Engineer: How does an antibody grip a mostly helical surface where hydrophobic side chains lie among acids and bases? The target is a DUF721 domain-containing protein from the unclassified Parcubacteria group.

Target: MAWIDINKILKSVKSRPQIKDKLKEQIIKKYLQKKRGIRDIVFRKGTLKIKVESTGLFQELFLNKENFRKEINDYLKEDTVEEVVLKRG

Starting antibody Fv: VH: QVQLVQSGGGVVQPRRSLRLSCAASGFSISFAPMHWVRQAPGKGLEWVAVIRFFLGRKYYADSVKGRFTVSRDNSKNTLYLQMNSLRAEDTSVYYCARLNYTRGRSRRSSGGLDTWGQGTLVTVSS VL: QPVLTQPPSASGSPGQRVTISCSGSSSNIGSNGVNWYQQLPGTAPKLLIYSNNKRPSGVPDRFSGSKSGTSASLAISGLQSEDEAVYYCAAAASSSSSYYVFGGGTKLTVL

In silico complex, binder last:
């Protein structure tokens, strides 16, 4: 299947901001779910909230939060994620 | 104490292979983009390759694409550069380096290669 | 051919101010922050300036950087003999052929 640039689709959508956030959330979920230990992915109004199952992964993501944000925004090809909130459990 | 310690250099004949190692301490190598940069004798710095954080996507300079492979082994906290089909023009000191991003005043991340290995010489000579 | 253009050399006397220029394009400096690296003789490069004008911890404030459009500049005030080194500008690139690009380097001589 050919790669679809979701940013082009989002620019053409005249829908409410919540629908745009849900589409971006789906893309972020696809990216993050390739790794074990990340759950409960929610994206709204520039804030990405994720739950991290292990203390080790949590500490590494916390220490490298800006690298993580950069990776996600590079995948989206846009500086969409403004804040990353990490929770344990 | 963040540190990168390199090994694996040497003298090799053209069209042969060599693997360089870059062992990290003080951080996890899988949680930062890791770069290879080379410097031919008496010349400037040339970017060679990167393995990105998280999913491990890899990018290469055109001069090495198809011949070099960057990889990492998380259990050994070590970055590798596999160099195949070596040519005389590959003769260089090879550095590994960590990219670290910080938040600027805008949405954009900014960063630089904030930690470098000591370098290892690869000489390709008949 | 380096992607970013720097003068091959620069010089100054102790106590003076020296600037080193770096010229790029919209696909690198124009779109991304500029980093500067210092390479002392026989050593690995060291990050000196990132994001155009920010100093990592441990870099003296006599080193400063700036960017305008597709050009950047490194300034060194209060020049000291230990500043004798090669200085490289660098930036991420949006080209498919290059992820990160360096200037050709400027050899600074302290007279």
């Amino acid at each position: 299947m050919a790669w679809i640039d979701i940013n082009k689709i989002l620019k053409s959508v005249k829908s409410r901001p919540q629908i745009k956030d849900k589409l971006k959330e789906q893309i972020i979920k696809k990216y993050l779910q390739k790794k074990r230990g990340i759950r409960d992915i929610v994206f709204r109004k520039g804030t990405l909230k994720i739950k991290v199952e292990s203390t080790g992964l949590f500490q590494e993501l916390f220490l490298n939060k800006e690298n993580f944000r950069k990776e996600i925004n590079d995948y989206l090809k846009e500086d969409t994620v403004e804040e990353v909130v990490l929770k344990r459990g | 104490q963040v540190q990168l310690v390199q090994s694996g250099g040497g003298v090799v004949q053209p069209r042969r292979s060599l693997r360089l190692s870059c062992a990290a301490s003080g951080f996890s190598i899988s949680f930062a983009p890791m770069h290879w940069v080379r410097q031919a004798p008496g010349k400037g710095l040339e970017w060679v390759a990167v393995i990105r954080f998280f999913l491990g996507r890899k990018y290469y300079a055109d001069s090495v694409k198809g011949r070099f492979t960057v990889s990492r082994d998380n259990s050994k906290n070590t970055l590798y550069l596999q160099m195949n089909s070596l040519r005389a023009e590959d003769t260089s000191v090879y550095y590994c380096a960590r990219l670290n991003y910080t938040r600027g005043r805008s949405r954009r991340s900014s960063g630089g290669l904030d930690t470098w290995g000591q370098g290892t010489l690869v000489t390709v000579s008949s | 051919q380096p992607v970013l253009t720097q003068p091959p050399s620069a010089s100054g006397s102790p106590g003076q101010r020296v600037t080193i220029s770096c010229s790029g394009s919209s696909s690198n400096i124009g779109s991304n922050g500029v980093n500067w690296y210092q390479q002392l003789p026989g050593t690995a490069p060291k990050l000196l300036i990132y994001s155009n004008n920010k100093r990592p911890s441990g870099v003296p404030d006599r080193f400063s950087g700036s960017k305008s459009g597709t050009s950047a500049s490194l300034a060194i005030s209060g020049l000291q003999s230990e500043d004798e080194a090669v200085y490289y500008c660098a930036a991420a690139a949006s080209s498919s052929s290059s992820y990160y690009v360096f200037g050709g380097g400027t050899k600074l001589t302290v007279l």

Analyst: Structures and outcomes here are computed, not measured, with each effect coming from a comparison of predicted interfaces. Numbering is sequential along each chain, and the parent is the best design so far.

Engineer: What happens with threonine in place of heavy-chain Ser28 and glutamate in place of heavy-chain Arg103?

Analyst: The variant scores far below the parent, with no reliable pose. In CDR-H3, Arg103 forms a salt bridge with target Glu83 and lies against Glu66, so an acid there may be repelled. Ser28, in CDR-H1, only grazes target Glu60, but its share cannot be separated.

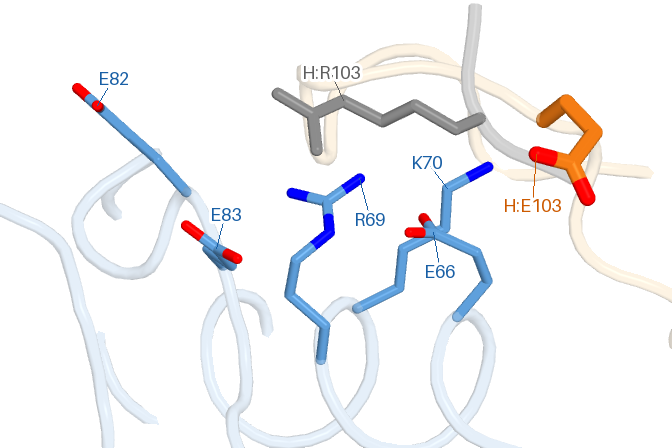
Glutamate (orange) in place of heavy-chain Arg103 (gray), with target Glu66, Arg69 and Glu83 (blue). In every panel, a dashed line is a polar contact in that particular model; the text goes by what most predictions agree on, which may be fewer bonds.

Engineer: And tryptophan in place of heavy-chain Phe31, with histidine in place of heavy-chain Arg107?

Analyst: Predicted binding is weaker. Tryptophan keeps the CDR-H1 packing against target Leu57 and Leu61 and adds a hydrogen bond to Glu60. Histidine, in CDR-H3, loses the salt bridge to target Glu82 and the bond to Asp79's backbone, which may outweigh that gain.

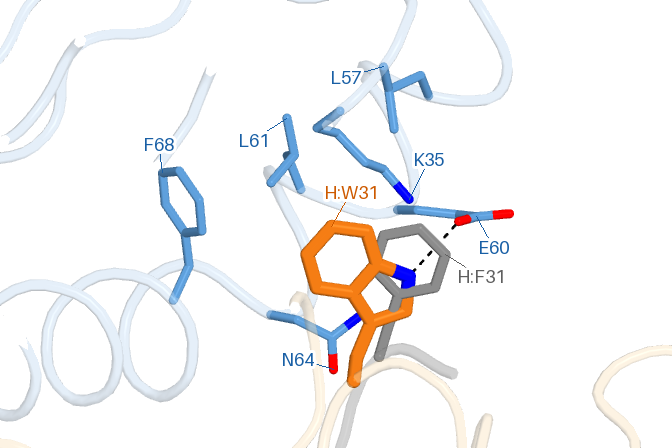
Tryptophan in place of heavy-chain Phe31, with target Leu57, Glu60 and Leu61.

Engineer: In heavy-chain CDR-H2, what about leucine in place of Arg52 and isoleucine in place of Phe54?

Analyst: This scores about level with the parent, which stays. Leucine gives up salt bridges to target Glu71 and Asp74. Isoleucine keeps most of the ring's contacts and adds target Glu71 and Ile72, perhaps compensating.

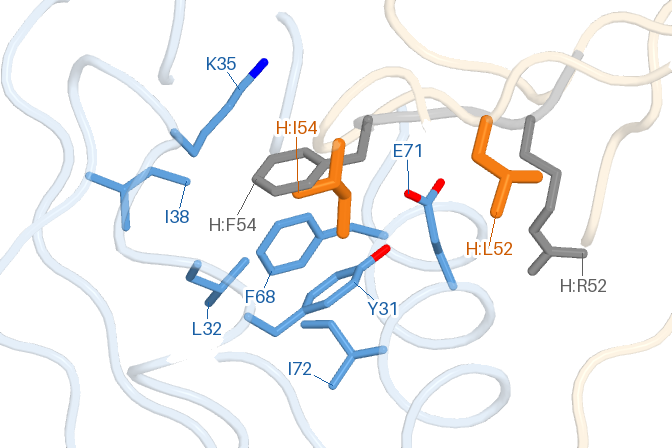
Leucine and isoleucine in place of heavy-chain Arg52 and Phe54, with target Tyr31, Glu71 and Ile72.

Engineer: Glutamate in place of heavy-chain Arg52, and valine in place of heavy-chain Phe53?

Analyst: By the model, it is far less likely to bind, and its placement is uncertain. Glutamate probably repels the target acids that arginine pairs with, while valine offers less surface to target Asn67 and Phe68.

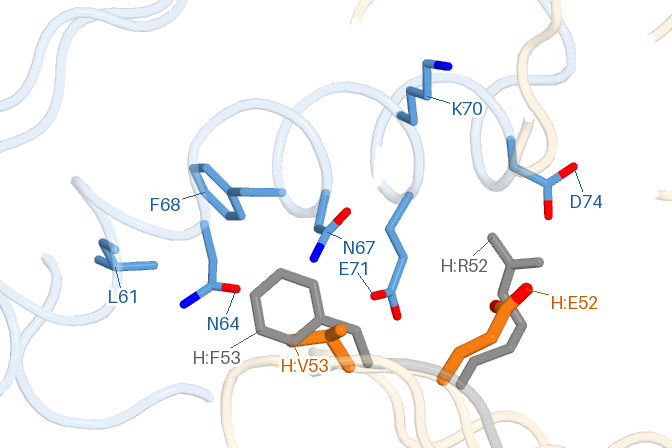
Glutamate and valine in place of heavy-chain Arg52 and Phe53, with target Phe68, Glu71 and Asp74.

Engineer: In heavy-chain CDR-H1, histidine in place of Ala32 and asparagine in place of Pro33?

Analyst: Predicted binding is stronger, and both edits carry forward. Alanine only brushes target Asn67, whereas histidine hydrogen-bonds to it, as heavy-chain Asn100 now does too. Position 33 stays marginal, so the new polar bonds are a plausible cause, though neither edit is tested alone.

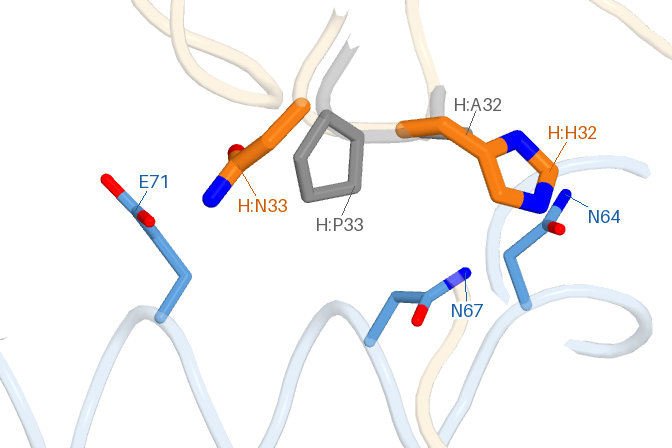
Histidine and asparagine in place of heavy-chain Ala32 and Pro33, with target Asn64, Asn67 and Glu71.

Engineer: In heavy-chain CDR-H3, serine in place of Tyr101 and tyrosine in place of Arg107?

Analyst: That scores far below the new parent. Serine trades the ring's packing against target Lys70 for a backbone hydrogen bond. The new tyrosine reaches target Asn73 and Lys77 but cannot replace the salt bridge to Glu82. The recently gained bonds to target Asn67 also disappear.

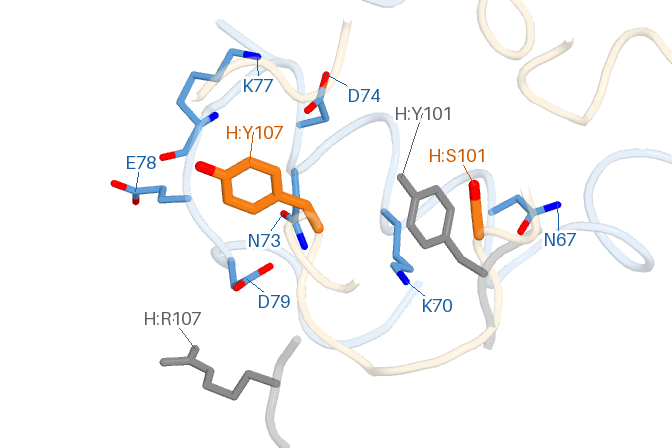
Serine and tyrosine in place of heavy-chain Tyr101 and Arg107, with target Lys70 and Lys77, the old binder overlaid on the new pose.

Engineer: What of arginine in place of heavy-chain Tyr101, plus glutamine in place of heavy-chain Arg103?

Analyst: The model rates it less likely to bind. The antibody shifts, and the new arginine only skims target Asn67, losing tyrosine's backbone bond there. Neutral glutamine forfeits the salt bridge to target Glu83. A new one between heavy-chain Arg105 and target Glu66 may soften the loss.

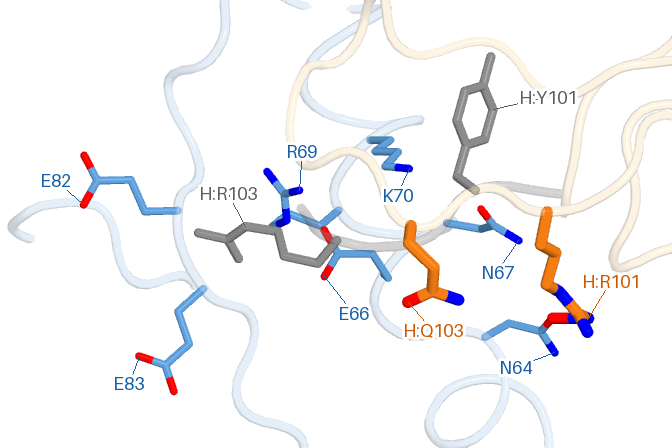
Arginine and glutamine in place of heavy-chain Tyr101 and Arg103, with target Asn67, Lys70 and Glu83.

Engineer: And that same glutamine in place of heavy-chain Arg103, with threonine in place of heavy-chain Tyr101?

Analyst: Predicted binding is far weaker than the parent's. In a shifted pose, threonine rests against target Asn67 without the backbone bond, and glutamine finds no lasting partner. Only position 101 differs from the previous variant, so threonine appears to suit it less than arginine in this setting.

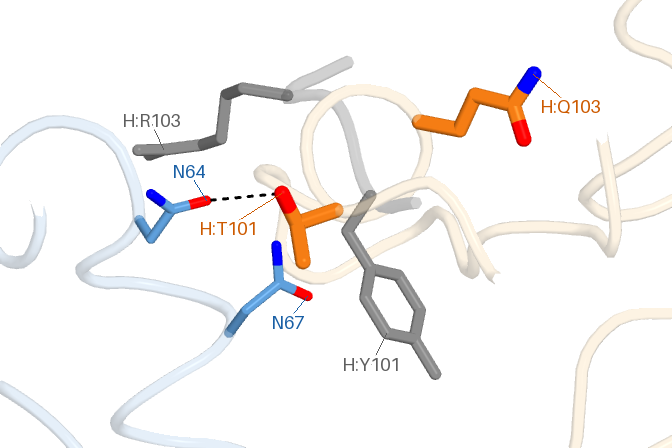
Threonine and glutamine in place of heavy-chain Tyr101 and Arg103, with target Asn64 and Asn67, the old binder overlaid on the new pose.

Engineer: Valine in place of heavy-chain Phe31, and tryptophan in place of heavy-chain Arg52?

Analyst: The pair scores far below the parent. The shorter valine no longer reaches target Leu57 and Leu61. Tryptophan lies against target Trp3, Glu71 and Asp74 but cannot form salt bridges. Either loss could contribute.

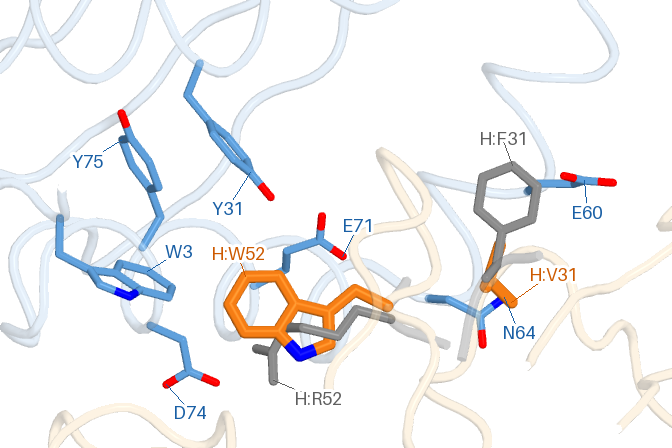
Valine and tryptophan in place of heavy-chain Phe31 and Arg52, with target Trp3, Glu60, Glu71 and Asp74.

Engineer: How about phenylalanine in place of heavy-chain Leu55 and asparagine in place of heavy-chain Tyr101?

Analyst: Binding is predicted to be much weaker. As the antibody shifts, the new CDR-H2 ring gains target Leu32, Phe68 and Glu71 but leaves Lys34. Asparagine loses the packing against target Lys70, and heavy-chain positions 31, 32 and 101 all lose their hydrogen bonds to target Asn67.

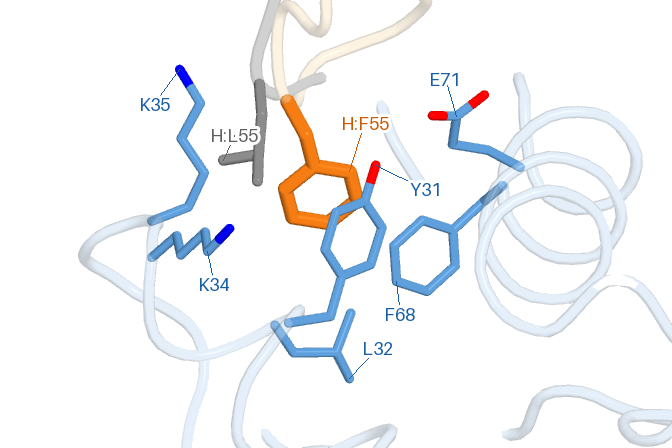
Phenylalanine in place of heavy-chain Leu55, with target Tyr31, Leu32 and Phe68.

Engineer: Tryptophan in place of heavy-chain Phe53, and asparagine in place of light-chain Ser96?

Analyst: This scores above the parent, and both edits are kept. Tryptophan covers the same target Asn67, Phe68 and Glu71 with a broader ring. In CDR-L3, serine only grazes target Asp74, while asparagine settles against target Trp3. Heavy-chain His32 also gains a bond to target Asn64. A closer fit could come from either edit.

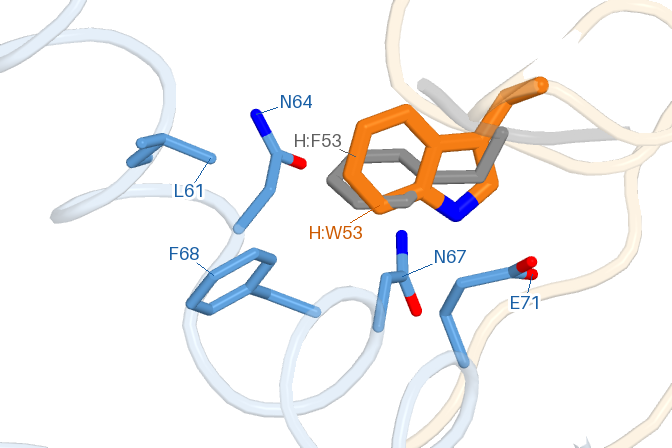
Tryptophan in place of heavy-chain Phe53, with target Asn67, Phe68 and Glu71.

Engineer: In heavy-chain CDR-H3, valine in place of Asn100 and lysine in place of Tyr101?

Analyst: By the model, that is far less likely to bind. Position 100 goes from faint contact to nothing stable. Lysine bonds to target Asn64 but loses tyrosine's packing against Glu66 and Lys70. The pose moves, and heavy-chain Phe31 leaves the target's leucines, suggesting that the tyrosine helps seat the whole antibody.

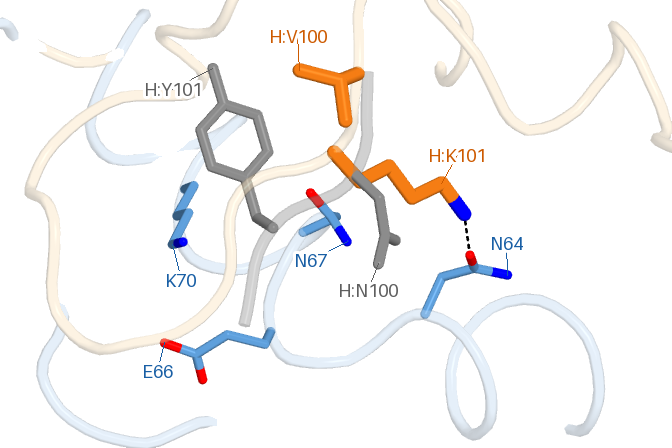
Valine and lysine in place of heavy-chain Asn100 and Tyr101, with target Asn64, Asn67 and Lys70.

Engineer: Lysine in place of heavy-chain Arg52, with valine in place of heavy-chain Thr102?

Analyst: It scores far below the parent. Lysine keeps the charge yet loses the salt bridges to target Glu71 and Asp74 and the packing against Trp3. Position 102, in CDR-H3, hardly meets target Glu66 either way. The lost contacts may matter here because nothing replaces them.

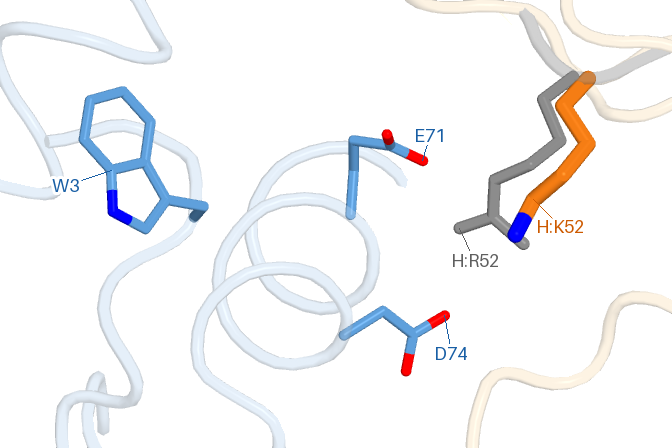
Lysine in place of heavy-chain Arg52, with target Trp3, Glu71 and Asp74.

Engineer: What about tryptophan in place of heavy-chain Phe54 and threonine in place of heavy-chain Ser109?

Analyst: Predicted binding is far weaker. Tryptophan keeps the old contacts and adds target Ile38 and Phe68. Threonine, in CDR-H3, retains the hydrogen bonds to target Glu66 and Arg69, losing only packing against Glu66. These contacts do not explain so large a drop.

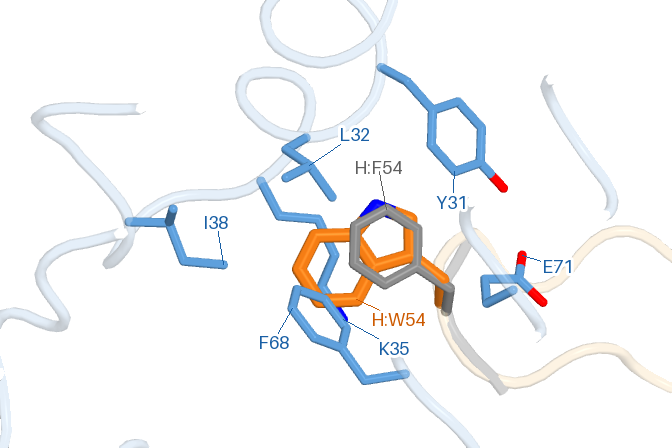
Tryptophan in place of heavy-chain Phe54, with target Tyr31, Ile38 and Phe68.

Engineer: And asparagine in place of heavy-chain Arg52, with leucine in place of heavy-chain Phe54?

Analyst: The variant scores far below the parent. Asparagine loses the salt bridges, while leucine packs much like phenylalanine but drops the backbone bond to target Lys35. Heavy-chain His32 also loses its bond to target Asn67.

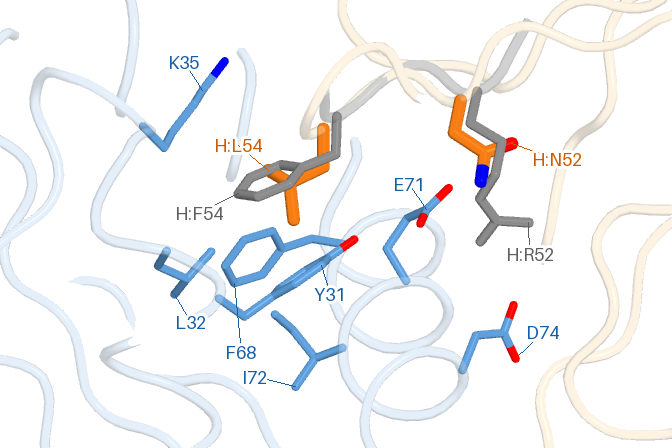
Asparagine and leucine in place of heavy-chain Arg52 and Phe54, with target Lys35, Glu71 and Asp74.

Engineer: Which design comes out best?

Analyst: The one carrying heavy-chain His32, Asn33 and Trp53 with light-chain Asn96. It scores far above the start, with a confidently predicted interface.

Final design: VH: QVQLVQSGGGVVQPRRSLRLSCAASGFSISFHNMHWVRQAPGKGLEWVAVIRWFLGRKYYADSVKGRFTVSRDNSKNTLYLQMNSLRAEDTSVYYCARLNYTRGRSRRSSGGLDTWGQGTLVTVSS VL: QPVLTQPPSASGSPGQRVTISCSGSSSNIGSNGVNWYQQLPGTAPKLLIYSNNKRPSGVPDRFSGSKSGTSASLAISGLQSEDEAVYYCAAAASSNSSYYVFGGGTKLTVL

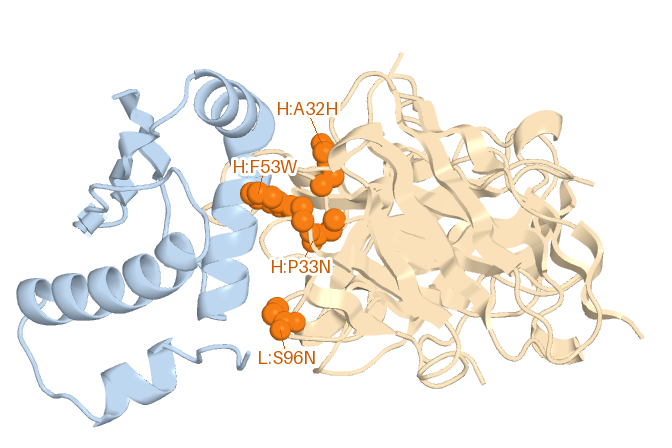
The final complex, with the target pale blue, the binder pale orange and the changed side chains as orange spheres.

Engineer: So what does this target want from a binder?

Analyst: The predictions favor heavy-chain aromatics against the helices: Phe31 on target Leu57 and Leu61, Trp53 on target Phe68, Phe54 on target Tyr31 and Leu32, and Tyr101 across target Glu66, Asn67 and Lys70. They favor a hydrogen-bonding side chain, heavy-chain His32, at target Asn64 and Asn67, and light-chain Asn96 beside target Trp3. For the acids, they favor heavy-chain arginines: Arg52 at target Glu71 and Asp74, Arg103 at target Glu83, and Arg107 at target Glu82.

They disfavor acids facing those acids, and every variant replacing heavy-chain Tyr101 scores lower. Replacing heavy-chain Arg52 is tolerated only as leucine alongside isoleucine at position 54, and extra bulk is no dependable gain. Because the edits come in pairs, each single-position preference remains an inference.